Mutating a minibinder against a TusA homolog

The starting design is a helical minibinder of 93 residues with no reliably modelled position on its target, a sulfurtransferase TusA homolog from Pseudomonadota. All structures and binding effects here are predictions rather than measurements, and they may be mistaken.

Target sequence: MIEYDIEVDASGLNCPLPLLRLKKALQQMMSGHVVKVIATDPAAHLDIGVYSDQTGHRILDYLKEENKQIFYIRKK

Starting binder sequence: SEGESRELIKEKMAALDGAIRLVERLAEELRLPDPLERLFKSKKEFFRRLLNKESLSEEDMDEVRDLAEAVEDAIAKLHKQIVEGIERIARGQ

Predicted complex (target, then binder):
């Protein structure tokens, strides 16, 4: 289980809202801290993945469960 | 400023229209990811709602900047995937 500093529950939100919620949370975090994002839109993995690649915030882990996706992302 | 944000919205919506047309034409042939068109359409719809507002709050303008960055990133990814798809076809894969 990965420890995290903040949780963003974006369940039920369609893209781009999970990404926008993630960006807002990262603005309030310190470098090296971890945000857990919960999303249910299947497109969230691509949306957040593109963002991670371009910004350098690193996806430490990605868990896909029956109806949801969980991302653990470390602020660079 | 609000005027700069509205111009950025229009610019990014035009870019999204172009990206959507590319995905519609090439997705099956180049095996582009299934949700990609949906991502572009969702971003465009979000911008459309903001453009229709009589005024943009400070939070709205923050969202415009954040989404505009995400649009640039997504389009760059699309272009990479198109190049990769063309290369696969050229190699007979």
């Amino acid at each position: 289980m990965i420890e995290y500093d903040i949780e963003v529950d974006a369940s039920g939100l369609n893209c781009p809202l999970p990404l926008l919620r993630l960006k807002k949370a990262l603005q309030q975090m310190m470098s090296g801290h971890v945000v857990k994002v919960i999303a249910t839109d299947p497109a969230a993995h691509l949306d957040i993945g593109v963002y991670s690649d371009q910004t350098g915030h690193r996806i430490l882990d990605y868990l896909k469960e029956e109806n949801k996706q969980i991302f653990y992302i470390r602020k660079k | 400023s609000e005027g700069e944000s509205r111009e950025l919205i229009k610019e990014k919506m035009a870019a999204l229209d172009g990206a959507i047309r590319l995905v519609e034409r090439l997705a099956e042939e180049l095996r582009l990811p299934d949700p990609l068109e949906r991502l572009f359409k969702s971003k465009k719809e979000f911008f459309r709602r903001l453009l229709n507002k009589e005024s943009l709050s400070e939070e709205d303008m923050d969202e415009v900047r954040d989404l505009a960055e995400a649009v640039e990133d997504a389009i760059a990814k699309l272009h990479k995937q198109i190049v990769e798809g063309i290369e696969r076809i050229a190699r007979g894969q």

Mutations are always in the binder. Each variant is made from the best design so far, called the incumbent, and is compared with it.

1. What does Lys43Val + Glu69Asp do to the starting design? The variant is inferior by the score. Helix 2 trades a long, positive side chain for a short, branched one, while an acid in helix 3 is shortened. Neither design has a dependable placement on the target, so contacts cannot explain the result.

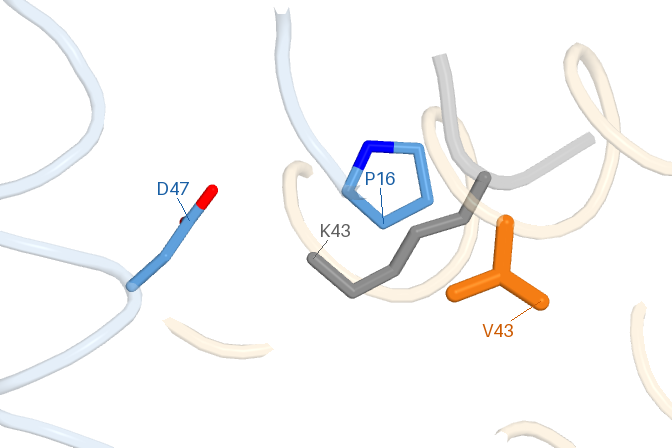
Lys43Val is shown with target Pro16 and Asp47; close-ups have the old side chain in gray, the new one in orange and target residues in blue. Only one of the repeated predictions is pictured each time, with dashes for its possible hydrogen bonds; the text counts only contacts that most of the models share.

2. How does Leu39Phe + Lys43Ala compare? The calculation disfavors it. These positions lie about a turn apart in helix 2, so an aromatic ring arrives just as its neighbor shrinks and loses its charge. Where that reshaped patch would meet the target is uncertain.

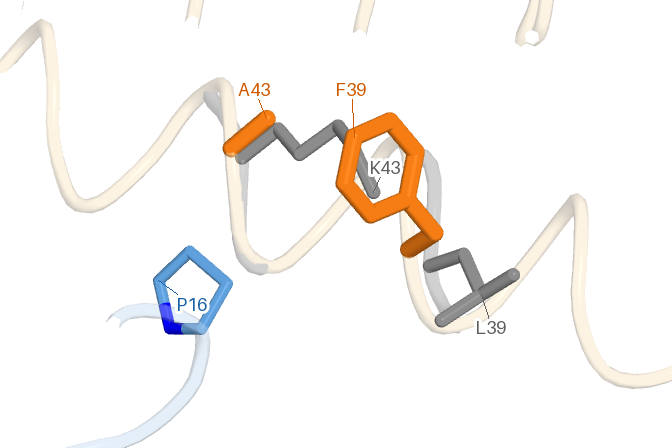
Leu39Phe + Lys43Ala is shown with target Pro16, the old binder overlaid on the new pose.

3. What follows from Leu39Lys + Lys77Ile? The incumbent is superior by the score. Helix 2 exchanges a hydrophobic residue for a positive one, and helix 3 does the reverse. Net charge is conserved, but the redistribution gives the binder no settled position.

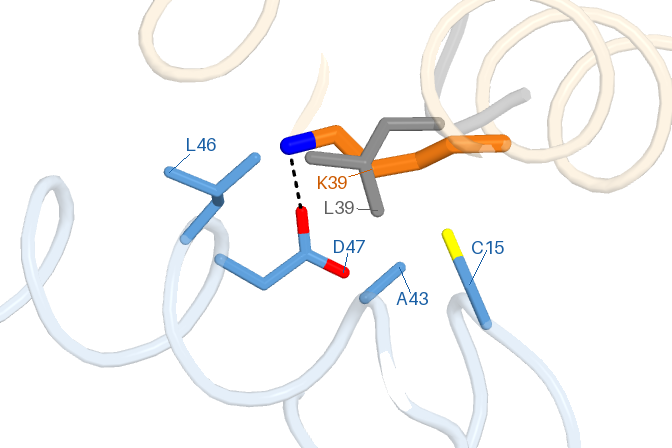
Leu39Lys is shown with target Cys15, Ala43, Leu46 and Asp47.

4. Where does Leu36Glu + Leu39Tyr stand? It is disfavored by the calculation. Two leucines in helix 2 become an acid and a bulky aromatic residue. Losing aliphatic surface could matter to the fold or to the interface, but the modelled complex is too uncertain to say.

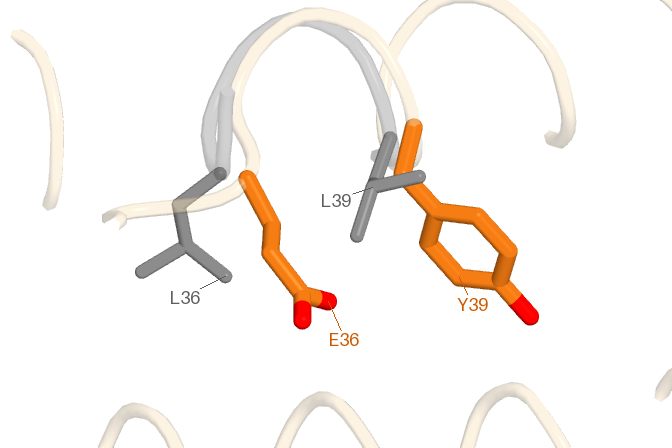
Leu36Glu + Leu39Tyr is shown with the old binder overlaid on the new pose and no target residue close enough to draw.

5. What is the effect of Leu36Phe + Lys43Asp? By the score, the result is inferior. Binder position 36 stays hydrophobic but grows, and position 43, two turns along helix 2, reverses its charge. No target partner can be trusted for either, before or after the change.

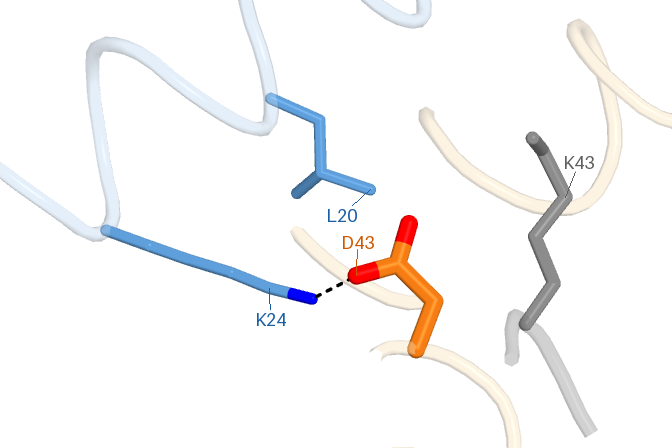
Lys43Asp is shown with target Leu20 and Lys24, the old binder overlaid on the new pose.

6. How does Arg38Ser + Asp66Gln fare? The calculation favors the incumbent. A positive residue in helix 2 and a negative one in helix 3 both become neutral and polar. The binder's orientation remains unresolved, leaving the cause of the decline open.

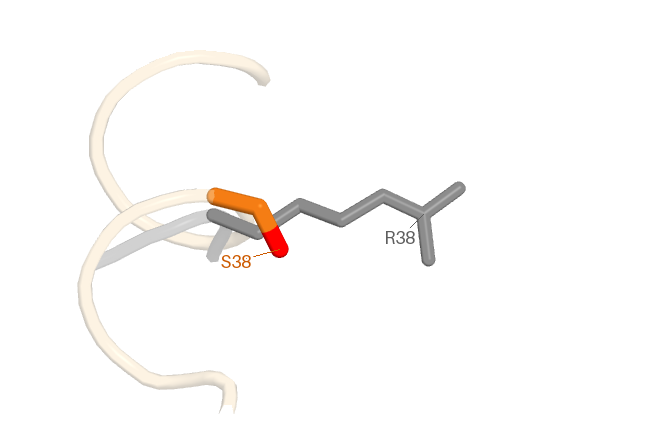
Arg38Ser is shown with the old binder superimposed on the new pose and no target residue in drawing range.

7. What happens with Glu59Phe + Lys77Arg? This variant is inferior to the incumbent by the score. Within helix 3, an acid gives way to an aromatic ring, while position 77 keeps its positive charge in a broader guanidinium group. Neither change can be tied to a reliable contact.

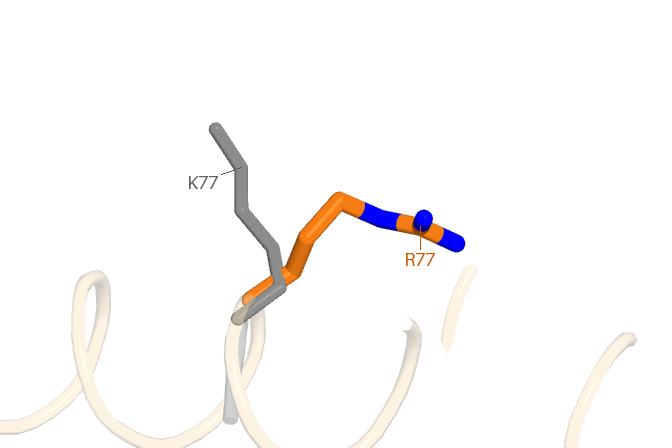
Lys77Arg is shown with the old binder laid over the new pose and no target residue near enough to include.

8. How is Arg38Lys + Asp66Arg judged? The calculation disfavors the pair. The helix 2 mutation is conservative, whereas the helix 3 mutation reverses a charge. It is tempting to blame the more drastic change, but they arrive together and the docking is still doubtful.

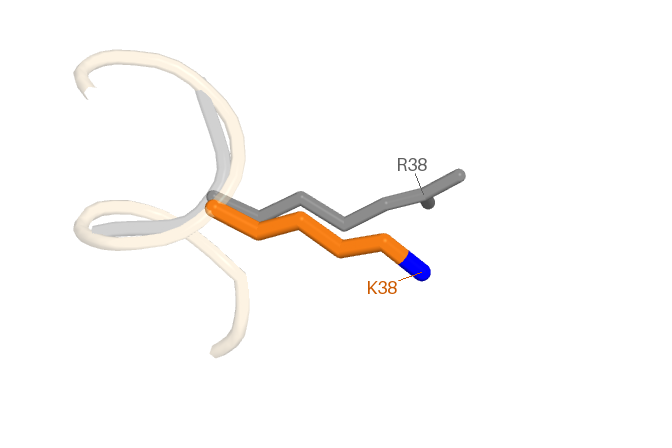
Arg38Lys is shown with the old binder overlaid on the new pose, without any target residue close enough to draw.

9. What comes of Lys43Leu + Leu67Lys? The starting design remains superior by the score. Composition is unchanged, since a lysine in helix 2 and a leucine in helix 3 simply trade places. Their location evidently matters, although no trustworthy interface shows why.

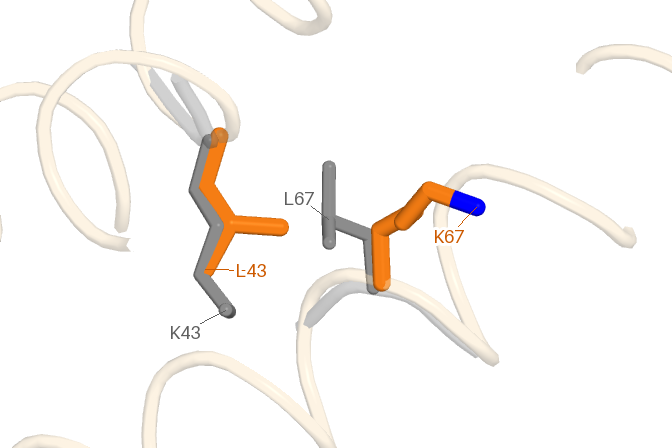
Lys43Leu + Leu67Lys is shown with the old binder superimposed on the new pose and no target residue in drawing range.

10. Where does Pro35Tyr + Lys43Met rank? It is inferior by the score. The loop before helix 2 exchanges a rigid proline for an aromatic residue, and binder position 43 stays long but becomes neutral. Contacts remain uncertain. Every variant replacing Lys43 so far is disfavored, which suggests a use for that lysine, though each carries a second mutation.

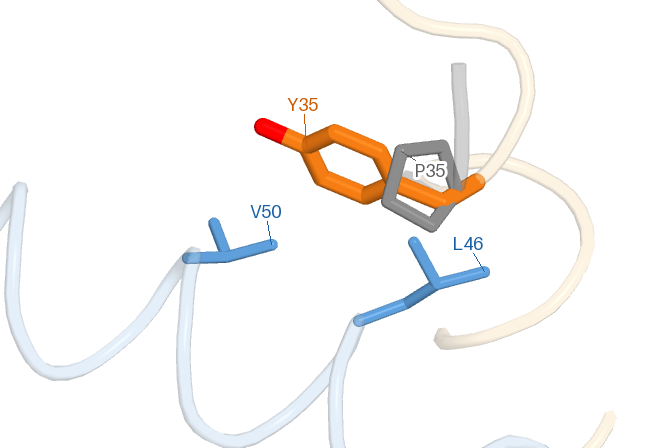
Pro35Tyr is shown with target Leu46 and Val50, the old binder overlaid on the new pose.

11. What does the calculation make of Asp66Tyr + Lys77Gln? It disfavors the variant. Helix 3 loses two opposite charges in exchange for neutral side chains that can form hydrogen bonds. Whether they find partners on the target cannot be read from so uncertain a model.

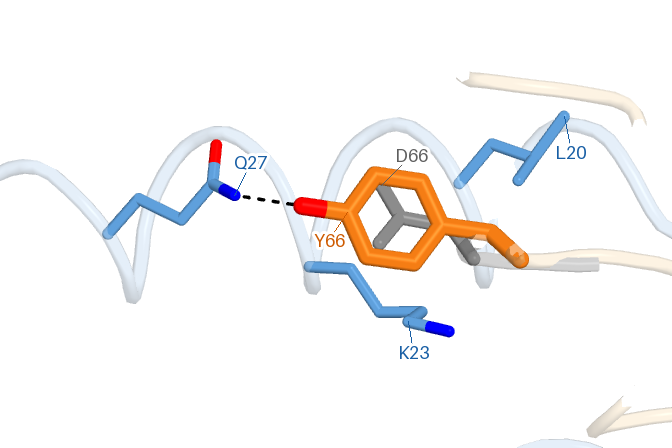
Asp66Tyr is shown with target Leu20, Lys23 and Gln27.

12. How does Arg38Trp + Ser42Met compare? The incumbent is favored by the calculation. Large, mostly nonpolar side chains now occupy successive turns of helix 2. Such groups can bury considerable surface, but adding them here does not establish a definite binding position.

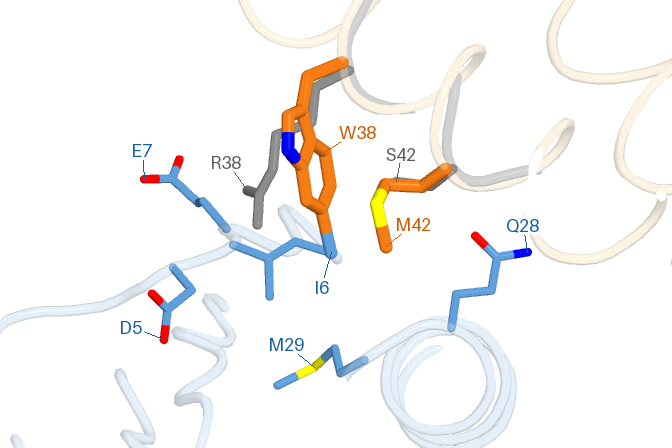
Arg38Trp + Ser42Met is shown with target Asp5, Ile6, Glu7, Gln28 and Met29, the old binder overlaid on the new pose.

13. What is the effect of Arg38Tyr + Leu39Met? The variant is far superior by the score and becomes the incumbent. The previously unplaced binder now has a well-defined position, with helix 2 against the target. Binder Tyr38 rests against target Asp41 and Ala43 and forms a hydrogen bond to that aspartate, a loop residue. Binder Met39 lies against Leu46 and Asp47 in a target helix. Tyrosine combines a flat packing surface with a polar tip, and methionine can bend to fit, so together they plausibly suit this partly acidic, partly nonpolar patch. Neither can be given the credit alone.

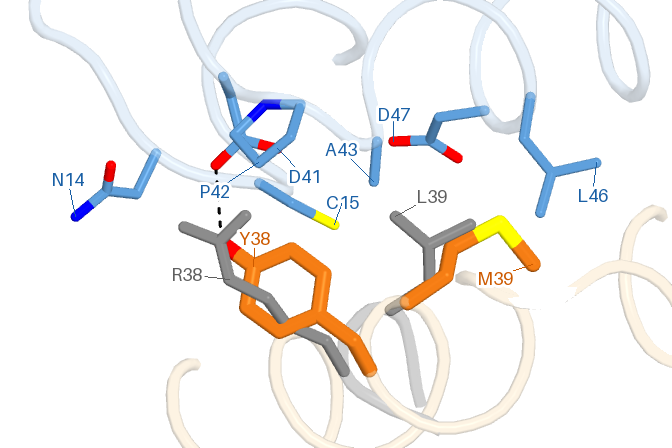
Arg38Tyr + Leu39Met is shown with target Asn14, Cys15, Asp41, Pro42, Ala43, Leu46 and Asp47.

14. What happens with Glu69Trp + Ala76Asn? The calculation disfavors it, and the incumbent stays. In helix 3, binder Glu69 forms a salt bridge with target Lys23, and binder Ala76 grazes target Gln54. Neither replacement keeps a consistent contact. Elsewhere, binder Tyr38 and Met39 gain packing against target Pro42 and Ala43, respectively, while binder Phe46 leaves target Leu17. Losing the charge pair is a reasonable explanation, although replacing a helix-friendly alanine with asparagine may also contribute.

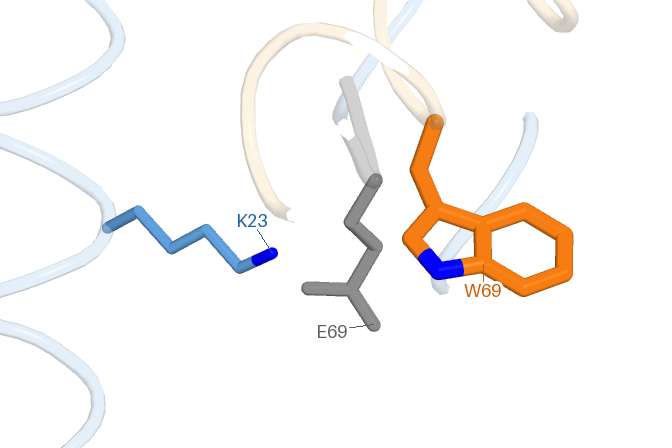
Glu69Trp is shown with target Lys23.

15. How does Met39Ile + Lys77Phe fare? It is strongly favored by the calculation, and both mutations carry forward. In helix 2, Ile39 meets the same target residues as the methionine, Leu46 and Asp47, with a less flexible side chain. In helix 3, Lys77 lies against target Val50 and forms a salt bridge with target Asp53; Phe77 gives up that bridge and covers target Leu46 and Val50. Binder Tyr38 also reaches target Cys15, while a backbone hydrogen bond between binder Asp66 and target Lys23 disappears. Covering the hydrophobic patch may be worth more than the lost polar interactions, though isoleucine could share the credit.

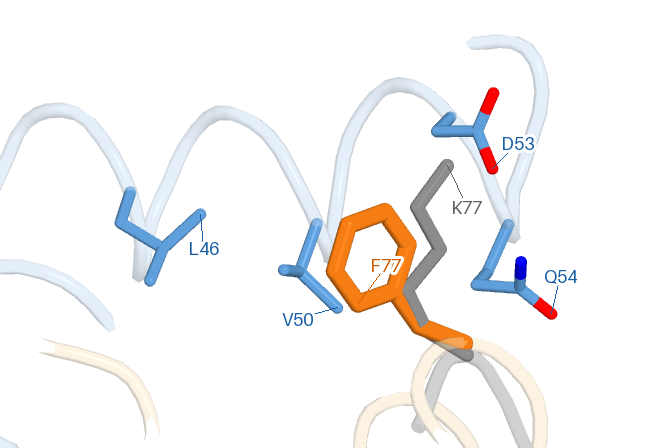
Lys77Phe is shown with target Leu46, Val50, Asp53 and Gln54.

16. What follows from Pro35Gly + Ala70Ile? Superior by the score, this variant takes over as the incumbent. Binder Ala70 in helix 3 only brushes target Leu19, whereas Ile70 nestles among target Leu19, Leu20, Lys23 and Tyr51. In the binder loop, Pro35 rests on target Ala43 and Leu46, but Gly35 keeps only a faint touch on the latter. Binder Glu69 and Phe77 gain packing against target Lys23 and Asp53, respectively. Meanwhile, binder Pro33 leaves target Leu46, and binder Tyr38 loses its contact with target Cys15 and its hydrogen bond to target Asp41. Filling the space around position 70 probably outweighs these losses, but glycine's effect is not isolated.

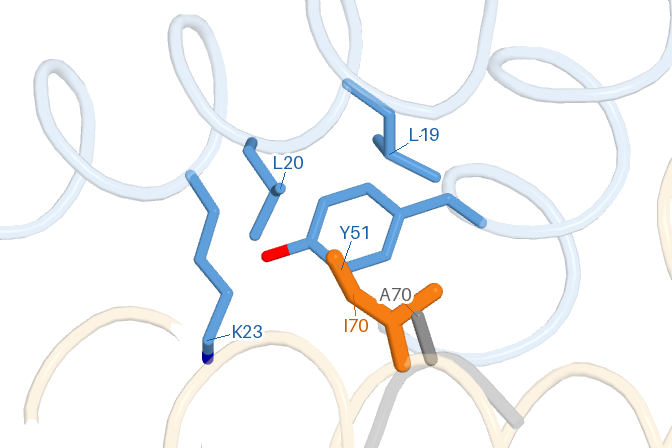
Ala70Ile is shown with target Leu19, Leu20, Lys23 and Tyr51.

17. Where does Glu63Gln + Phe77Arg stand? It is far inferior by the score and is set aside. Both mutations are in helix 3, where position 63 only skims target Leu20 in either form. Binder Phe77 lies across target Val50, Asp53 and Gln54; Arg77 keeps the latter two and forms a salt bridge with the aspartate, but loses the valine. Binder Asp66 gains a salt bridge to target Lys23, and binder Leu67 replaces Ile70 against target Leu20. Binder Glu69 stops packing against target Lys23, and binder Lys80 loses its bridge to target Asp53. The new charge pairs apparently cannot make up for the lost contacts, with the ring on target Val50 the likeliest cost.

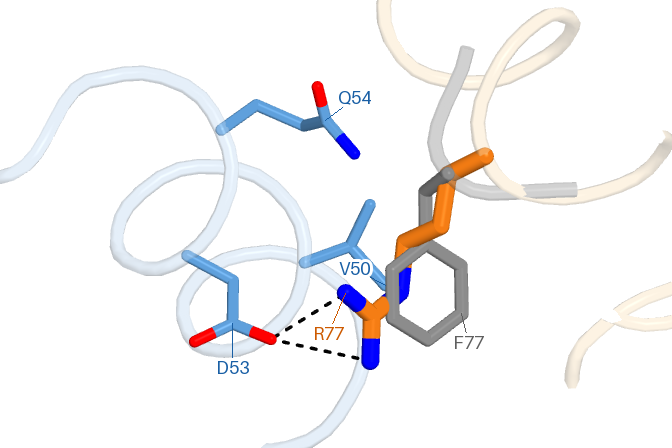
Phe77Arg is shown with target Val50, Asp53 and Gln54.

18. What comes of Tyr38Val + Phe77Asp? The calculation strongly disfavors it, leaving the incumbent in place. In helix 2, Val38 scarcely reaches target Ala43, on which the tyrosine rests. In helix 3, Asp77 loses the phenylalanine's packing on target Val50 and Asp53 and only grazes target Gln54. Contacts elsewhere shift just as in variant 17. Removing both rings probably leaves nonpolar surface uncovered, and the new acid may be repelled by target Asp53, but the two mutations cannot be weighed separately.

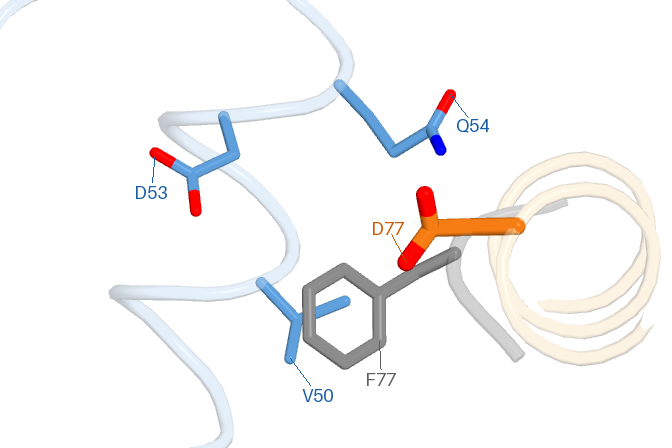
Phe77Asp is shown with target Val50, Asp53 and Gln54.

The best design overall is variant 16, which differs from the start by Pro35Gly + Arg38Tyr + Leu39Ile + Ala70Ile + Lys77Phe. It is far superior to the start by the score, and its interface is predicted with confidence.

Final binder sequence: SEGESRELIKEKMAALDGAIRLVERLAEELRLPDGLEYIFKSKKEFFRRLLNKESLSEEDMDEVRDLAEIVEDAIAFLHKQIVEGIERIARGQ

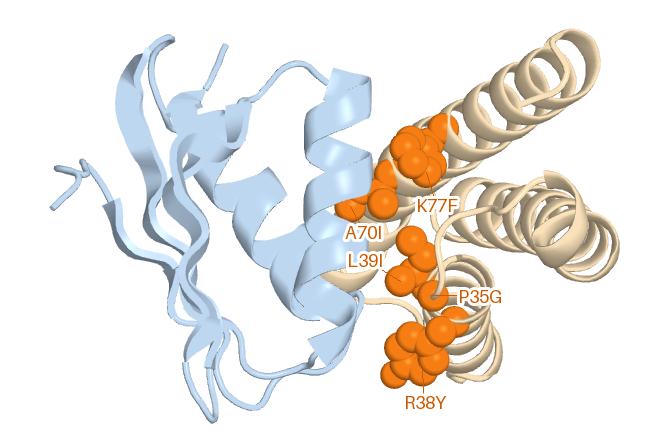
The whole final complex is shown with the target in pale blue, the binder in pale orange and side chains that differ from the start as orange spheres.

For this target, the predictions favor two binder helices presenting nonpolar side chains, flanked by complementary charges. On helix 2, that means tyrosine at 38 against target Ala43, with aliphatic residues at 36 and 39 against target Leu46. The tyrosine's hydrogen bond appears dispensable, since the best design lacks it. Binder Ser42 meets target Cys15, binder Lys43 pairs with target Asp47, and binder Phe46 covers target Pro16, Leu17 and Leu20.

On helix 3, the predictions favor a branched hydrophobic residue at 70, among target Leu19, Leu20, Lys23 and Tyr51, and an aromatic ring at 77 over target Val50. Binder Leu67 and Asp73 add packing against target Pro16 and Gln54, respectively. Around them, binder Asp66 forms a hydrogen bond to target Gln27, while binder Glu69 and Lys80 form salt bridges with target Lys23 and Asp53.

The predictions argue against a charge of either sign at binder position 77, a small side chain at 38, and removal of the charges at 43 and 69. Because every variant changes two residues, each of these preferences remains an inference.